The target is a four-helix bundle protein from the Patescibacteria group.

Target sequence: MKKIFRFREWPVYQEALNFRNWVIENIVPLIPEEERYELTSQLKRALNSIILNIAEGAYRISDKDFAHFLNNSVTSLNEAVACFDICLKDKYINKNLHAEAITLSNNLAKQLIAFHKSLMR

Starting binder sequence: SDEEEQLAELQRLLAAAEQGDRSPDAYMELLMAISRFIGVTDDEETVERYIDVFARVRREYRRALAEEEQ

Folding the sequences together gives this model.
Amino acid sequence: MKKIFRFREWPVYQEALNFRNWVIENIVPLIPEEERYELTSQLKRALNSIILNIAEGAYRISDKDFAHFLNNSVTSLNEAVACFDICLKDKYINKNLHAEAITLSNNLAKQLIAFHKSLMR
Amino acid sequence: SDEEEQLAELQRLLAAAEQGDRSPDAYMELLMAISRFIGVTDDEETVERYIDVFARVRREYRRALAEEEQ
């Protein structure tokens, strides 16, 4: 059976969804309501952009175009990491939760970068 | 460790692929295992080696997809 939306099967897509869910469940509730339209909004956009760039790149004709969108996903992940650093600095999250967020971020980044590199091989 | 567990699963799937399951779904499972292992591995030379493996398996995956369209 031919599948049209096979990008949903890619490991980086599934991992990006799991990462977003973890952040929504564990970080976002700890950010104060006054940040709703600032830090919280910026973080949610970054999380969504990681996923949406994978989806947009997956149907591109060339591997070079696909690699470009994977690089955009990495850039959005960097933005999320900056948001976690701000949360730590402003004491919305503690050092242990921040470290867990960074560990998950590093895991996803390694997979995105590896996929990007594999397209250039 | 998580790295050891991921490597063991990856090696199991590589061995299974050599035994003949050449479907797109089998290759995708292998791609997923390689990606997960890379995510937990800190050794740069090991990462580069498995990026090469990932690229080769991805080419086989695309070939298998093209064959299904025929």

Every structure and outcome described here is a computed prediction, and none has been measured.

## Mutant 1

The binder receives p.Ser35His/p.Ala55Gln/p.Arg58Tyr. Ser35 touches target Pro11 and hydrogen-bonds to Gln111, Ala55 rests against target Ser118 and Arg121, and Arg58 contacts target Trp10 and Leu119 while forming a salt bridge with Asp63.

Compared with the parent sequence, meaning the best design so far, this is predicted to be severely damaging, and the edits are dropped. No reliable complex emerges, perhaps because two small side chains grow and a charge pair disappears.

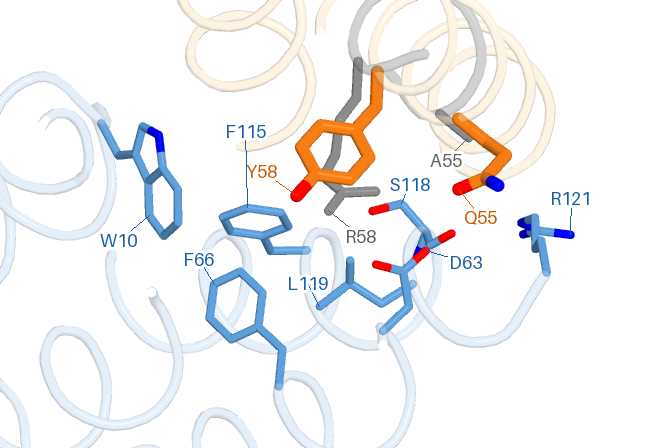
Binder edits p.Arg58Tyr/p.Ala55Gln near target Asp63, Ser118 and Arg121, with old side chains gray, new ones orange and target residues blue. In every panel, a dashed line is a polar contact in that particular model; the discussion ignores those that don't recur across predictions.

## Mutant 2

In p.Gln6Leu/p.Ala17Val/p.Leu31Met, the first two positions lie in helix 1, without lasting target contact. Leu31, in helix 2, leans on target Trp10.

The combination is predicted to be advantageous and becomes the parent sequence. Leu6 and Val17 stay off the interface, Met31 only grazes target Pro11, and binder Arg58 and Tyr61 lose their packing against Trp10. These contacts do not explain the gain.

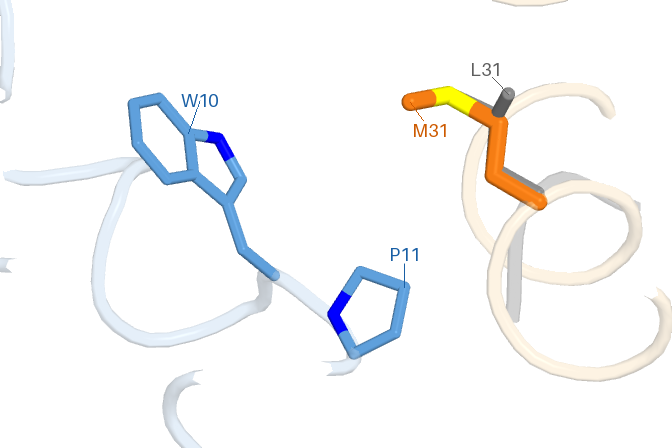
Binder edit p.Leu31Met beside target Trp10 and Pro11.

## Mutant 3

Next comes p.Thr41Asp/p.Ile51Thr/p.Glu69Gln. Loop residue Thr41 makes a backbone hydrogen bond to target Lys110, Ile51 in helix 3 nestles among target Ala114, Lys117, Ser118 and Arg121, and Glu69 pairs with target Lys2.

The result is predicted to be very harmful. Asp41 keeps the backbone bond and Gln69 hydrogen-bonds to Lys2 in place of the salt bridge, but Thr51 reaches only Ala114 and Lys117. Smaller, polar threonine probably covers this patch less well.

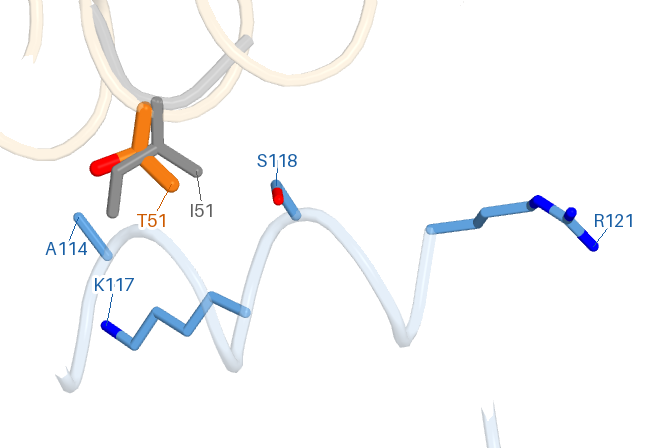
Binder edit p.Ile51Thr with target Ala114, Lys117, Ser118 and Arg121.

## Mutant 4

This mutant carries p.Met32Thr/p.Arg36Tyr/p.Val57Ala. Met32 lies against target Pro11, Arg36 forms a salt bridge with target Glu15, and Val57 has no persistent target contact.

The set is predicted to be helpful, and all three edits join the parent sequence. Thr32 still meets Pro11, Tyr36 lies against Glu15, and Ala57 stays clear. Binder Ile38 and Gly39 gain contacts with target Lys110 and Asn107 respectively, while Glu69 loses its salt bridge. Helix 2 may sit more snugly, though no single edit can be credited.

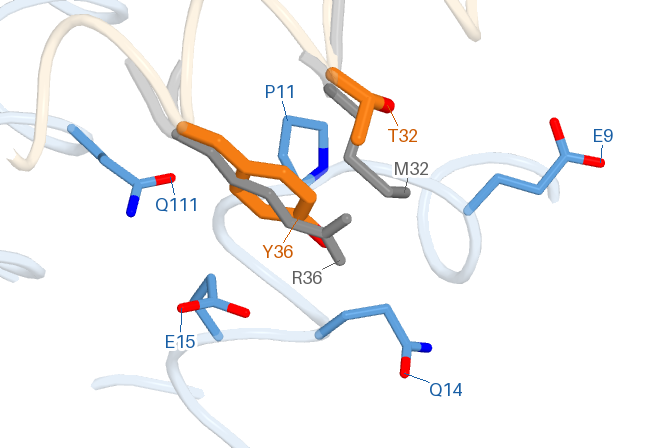
Binder edits p.Met32Thr/p.Arg36Tyr near target Pro11 and Glu15.

## Mutant 5

The edits p.Phe54Trp/p.Ala55Asn/p.Glu68Pro all fall in helix 3. Phe54 sits against target Phe115 and Ser118, Ala55 against Ser118 and Arg121, and Glu68 brushes target Arg6.

They are predicted to be highly damaging, leaving the binder's placement uncertain. Enlarging two neighbors may crowd Ser118, and proline can disrupt the helix end.

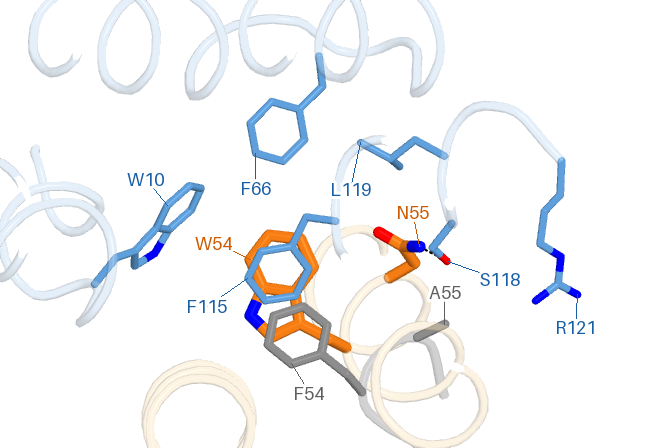
Binder edits p.Phe54Trp/p.Ala55Asn facing target Phe115, Ser118 and Arg121.

## Mutant 6

With p.Ser35Gln/p.Arg62Tyr/p.Glu68Asp, the affected contacts are those of Ser35 with target Pro11 and Gln111, the salt bridge from Arg62 to target Asp63, and the light touch of Glu68 on target Arg6.

This is predicted to be strongly harmful. Gln35 keeps both partners and hydrogen-bonds to the target backbone at Val12 and Gln111, but Tyr62 merely skims Trp10 and Asp68 loses contact. The missing salt bridge, and a lost bond from binder Gly39 to target Asn107, may outweigh the additions.

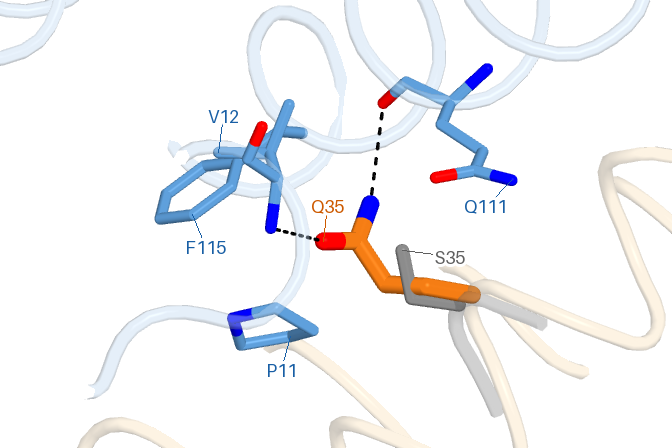
Binder edit p.Ser35Gln among target Pro11, Val12 and Gln111.

## Mutant 7

Here the edits are p.Asp25Glu/p.Ala55Ser/p.Leu65Val. Asp25 grazes target Arg6, Leu65 rests on it, and Ala55 faces target Ser118 and Arg121.

The mutant is predicted to be tolerated, about level with the parent sequence, which stays in place. Glu25 is out of contact, Val65 still meets Arg6, and Ser55 keeps its partners while hydrogen-bonding to the Ser118 backbone. Binder Arg59 loses its bond to the Arg121 backbone. Serine seems small enough to fit.

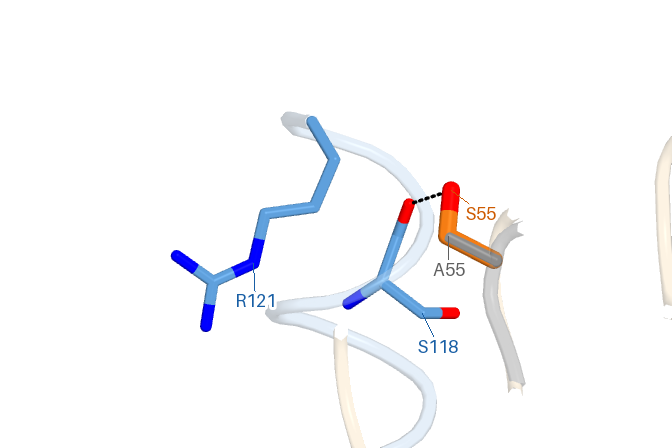
Binder edit p.Ala55Ser beside target Ser118 and Arg121.

## Mutant 8

In p.Tyr36Glu/p.Ala55Tyr/p.Arg58Ile, the outgoing Tyr36 touches target Glu15 and Ala55 touches target Ser118 and Arg121. Arg58 pairs with target Asp63 and now lies along Phe115 and Leu119.

A heavily damaging effect is predicted, with no dependable binding arrangement. Glu36 could repel Glu15, tyrosine probably overfills position 55, and isoleucine cannot form a salt bridge.

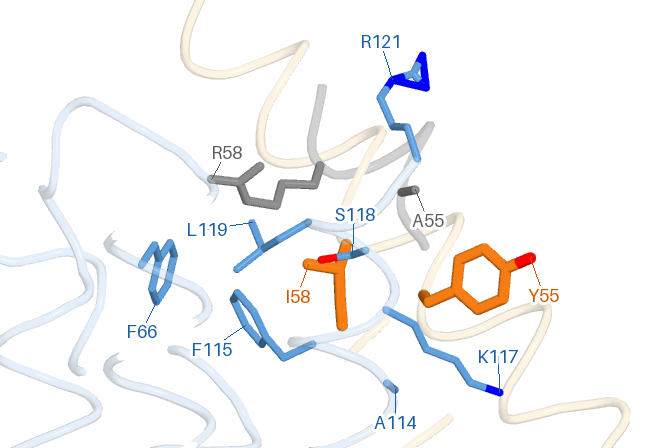
Binder edits p.Arg58Ile/p.Ala55Tyr near target Phe115, Ser118, Leu119 and Arg121.

## Mutant 9

The set p.Gly39Asn/p.Asp42Gln/p.Tyr61Thr alters Gly39, backbone-bonded to target Asn107, and Asp42, salt-bridged to target Lys110. Tyr61 lightly touches target Arg6, Glu9 and Trp10.

It is predicted to be very harmful. Asn39 makes a backbone bond to Lys110 instead and touches Gln111, while Gln42 and Thr61 disengage. Binder Ser35, Tyr36 and Ile38 also lose contacts, suggesting that helix 2 is unseated.

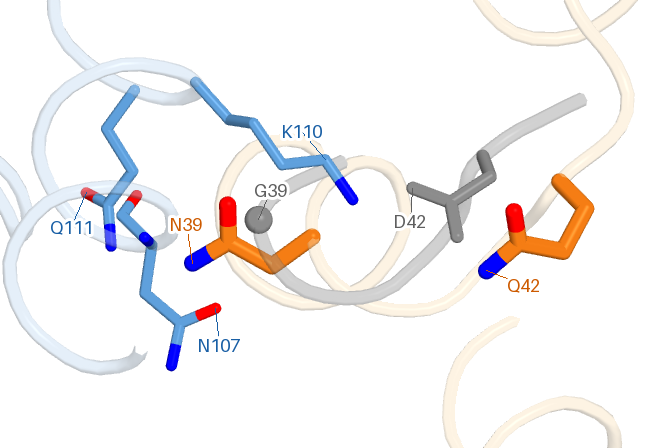
Binder edits p.Gly39Asn/p.Asp42Gln with target Asn107, Lys110 and Gln111.

## Mutant 10

Under p.Met31Asp/p.Asp42Asn/p.Arg58Val, the binder gives up Met31, at the edge of target Pro11, along with Asp42 and Arg58, the partners of target Lys110 and Asp63.

The change is predicted to be severely damaging, and the model cannot place the binder reliably. Neither salt bridge can form, and Asp31 probably brings charge into nonpolar surroundings.

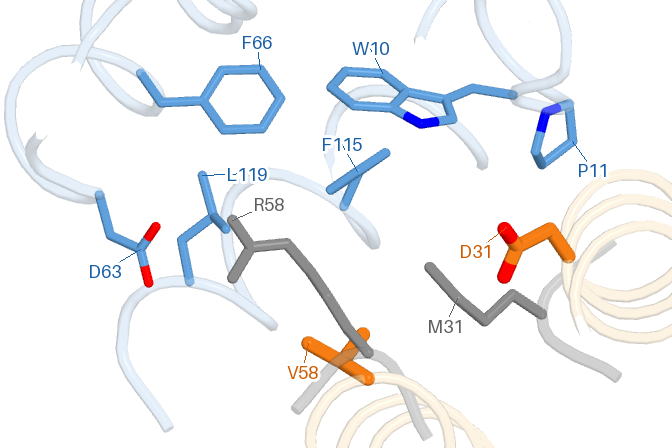
Binder edits p.Arg58Val/p.Met31Asp, overlaid on the parent's pose, near target Trp10, Pro11, Asp63 and Phe115.

## Mutant 11

This mutant is p.Thr32Leu/p.Val40Glu/p.Leu65Trp. Thr32 contacts target Pro11, Val40 skims target Asn107 and Lys110, and Leu65 meets target Arg6.

Together the edits are predicted to be highly harmful. Yet Leu32 keeps Pro11, Glu40 hydrogen-bonds to Asn107, and Trp65 touches Lys3 as well as Arg6. The contacts leave the decline unexplained.

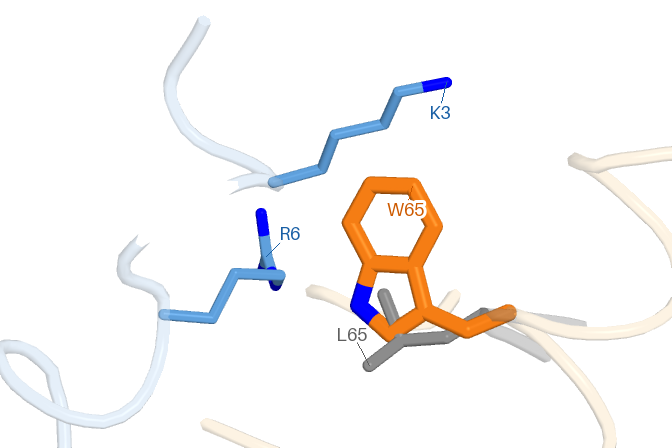
Binder edit p.Leu65Trp against target Lys3 and Arg6.

## Mutant 12

Before p.Met28Trp/p.Val40Ile/p.Leu65Ala, Met28 lies against target Glu9 and Trp10, Val40 brushes target Asn107 and Lys110, and Leu65 rests on target Arg6.

The outcome is predicted to be strongly damaging. Trp28 extends to Arg6, Ile40 remains peripheral, and Ala65 no longer reaches the target. Despite some gains elsewhere, binder Gly39 and Arg58 lose target Asn107 and Phe115 respectively, so the bulky ring may disturb the wider fit.

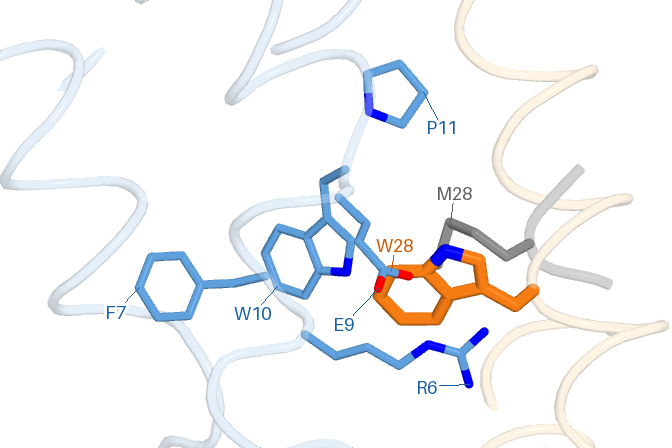
Binder edit p.Met28Trp near target Arg6, Glu9 and Trp10.

## Mutant 13

The edits p.Ile38Glu/p.Asp52Trp/p.Phe54Trp replace Ile38, which contacts target Lys110 and Ala114, Asp52, which pairs with target Arg121, and Phe54, which faces target Phe115 and Ser118.

This trio is predicted to be very damaging, and no trustworthy complex forms. Plausible causes are charge at a nonpolar contact, a lost salt bridge and an oversized ring.

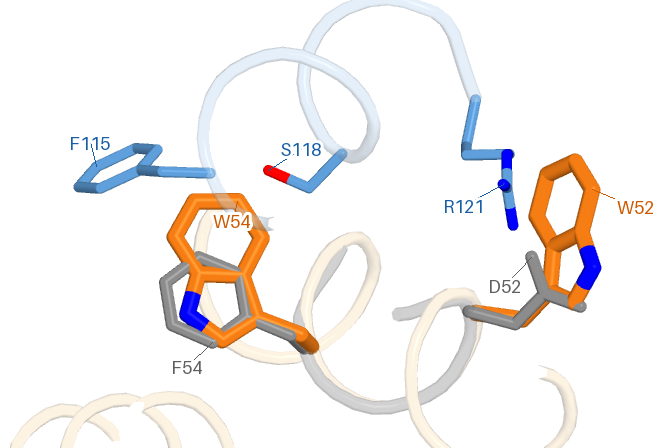
Binder edits p.Phe54Trp/p.Asp52Trp, overlaid on the parent's pose, with target Phe115, Ser118 and Arg121.

## Mutant 14

In p.Asp42Phe/p.Phe54Met/p.Tyr61Asn, the original Asp42 pairs with target Lys110, Phe54 adjoins target Phe115 and Ser118, and Tyr61 skims target Arg6, Glu9 and Trp10.

A severely harmful effect is predicted, with the binder's position unresolved. The Lys110 pairing is removed again, and flexible methionine may be a poor substitute for a flat ring.

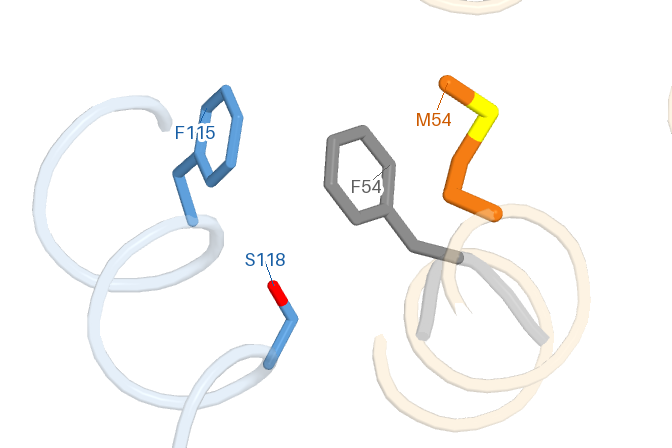
Binder edit p.Phe54Met, overlaid on the parent's pose, beside target Phe115 and Ser118.

## Mutant 15

The combination p.Met31Asp/p.Arg58Val/p.Leu65Asp changes the residues that meet target Pro11 (lightly), Asp63 with Phe115 and Leu119, and Arg6, respectively.

It is predicted to be highly damaging, again without a credible complex. Asp42 is intact here, so the two edits shared with mutant 10 are suspects, although Asp65 may contribute.

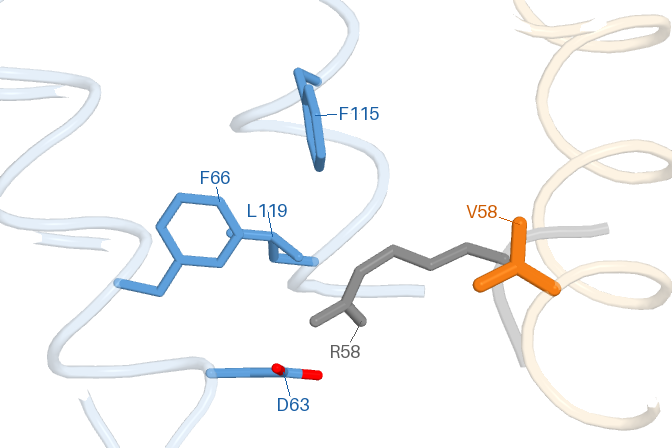
Binder edit p.Arg58Val, overlaid on the parent's pose, near target Asp63, Phe115 and Leu119.

## Mutant 16

With p.Ile51Phe/p.Asp52Glu/p.Glu68Gln, the binder changes Ile51, set among target Ala114, Lys117, Ser118 and Arg121, and Asp52, paired with Arg121. Glu68 only grazes target Arg6.

The edits are predicted to be very harmful and yield no reliable placement. Since Glu52 keeps its charge and position 68 is peripheral, a poorly fitting ring at 51 is the likeliest cause.

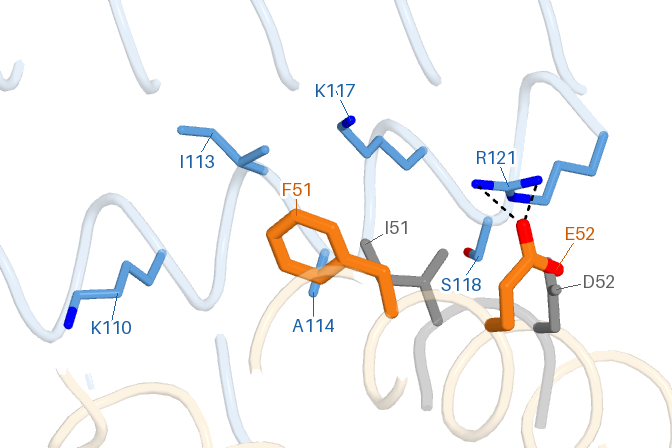
Binder edits p.Ile51Phe/p.Asp52Glu near target Ala114, Lys117, Ser118 and Arg121.

## Mutant 17

The set p.Ile51Phe/p.Phe54His/p.Arg58Ser runs along one face of helix 3, where the original residues cover the target between Ala114 and Arg121 and Arg58 also reaches target Asp63.

This is predicted to be severely damaging, with no convincing bound structure. Ile51's shape, Phe54's nonpolar ring and Arg58's reach vanish together, and each may matter.

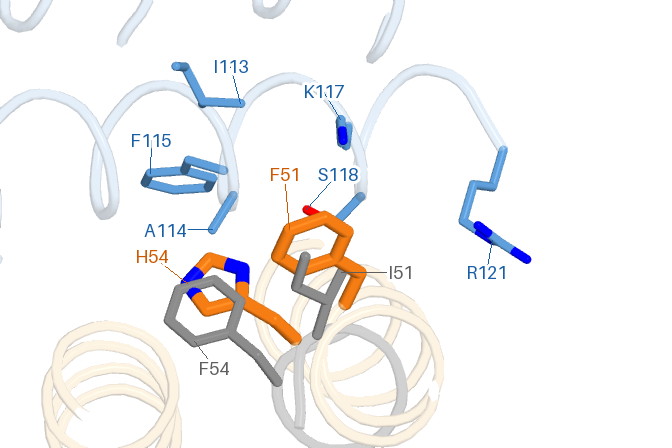
Binder edits p.Ile51Phe/p.Phe54His facing target Ala114, Phe115 and Ser118.

## Mutant 18

In p.Thr32Phe/p.Tyr36Leu/p.Ile51Asp, Thr32 starts against target Pro11, Tyr36 against target Glu15, and Ile51 among target Ala114, Lys117, Ser118 and Arg121.

The mutant is predicted to be strongly harmful. The binder shifts: Phe32 meets target Trp10, Val12 and Phe115, Leu36 moves to Gln111, and Asp51 retains only Arg121, with a salt bridge. That charge pair apparently cannot make up for the lost packing and the displacement of binder Met28 and Ser35.

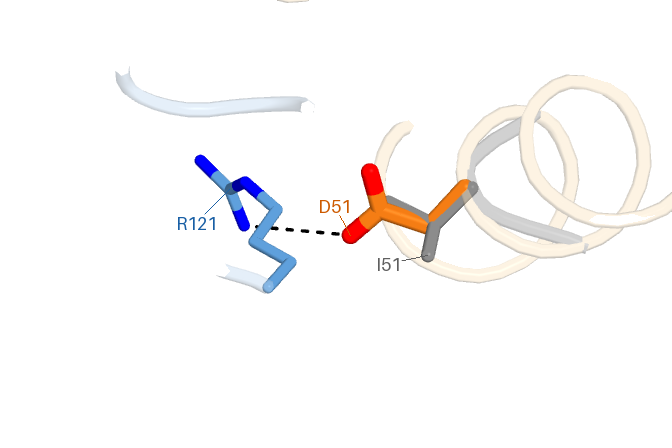
Binder edit p.Ile51Asp beside target Arg121, with the old binder overlaid on the new pose.

## What the predictions favor

The best design overall is mutant 4, which carries p.Gln6Leu/p.Ala17Val/p.Leu31Met/p.Met32Thr/p.Arg36Tyr/p.Val57Ala and has a confidently modelled interface.

Final binder sequence: SDEEELLAELQRLLAAVEQGDRSPDAYMELMTAISYFIGVTDDEETVERYIDVFARARREYRRALAEEEQ

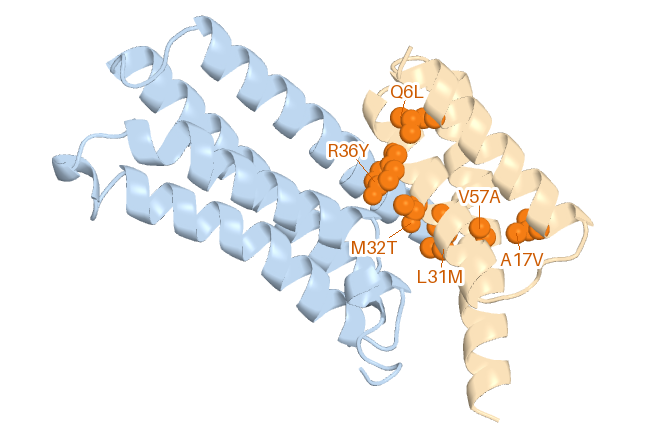
The final complex, with the target pale blue, the binder pale orange and side chains that differ from the start as orange spheres.

Because edits came in groups, preferences at single positions are inferences. On binder helix 3, the predictions favor branched, nonpolar Ile51 and aromatic Phe54 against the target stretch from Ala114 to Arg121, with small alanine or serine at 55. Long, positive Arg58 both covers target Phe115 and Leu119 and pairs with Asp63. Leucine or valine suits position 65, against target Arg6.

On helix 2, they favor Met28 at target Glu9 and Trp10, Thr32 at Pro11, Tyr36 at Glu15, and Ile38 at Lys110 and Ala114. Compact Ser35 and Gly39 hydrogen-bond to target Gln111 and Asn107. Binder charges complement the target's: Asp42 meets Lys110, Glu48 meets Lys117 and Arg121, Asp52 meets Arg121, and Arg62 meets Asp63.

The predictions disfavor added bulk at binder positions 35, 39 and 55, replacing Ile51, Phe54 or Arg58, and removing the charges that face target Lys110 and Asp63. Extra contacts alone are no sign of better predicted binding.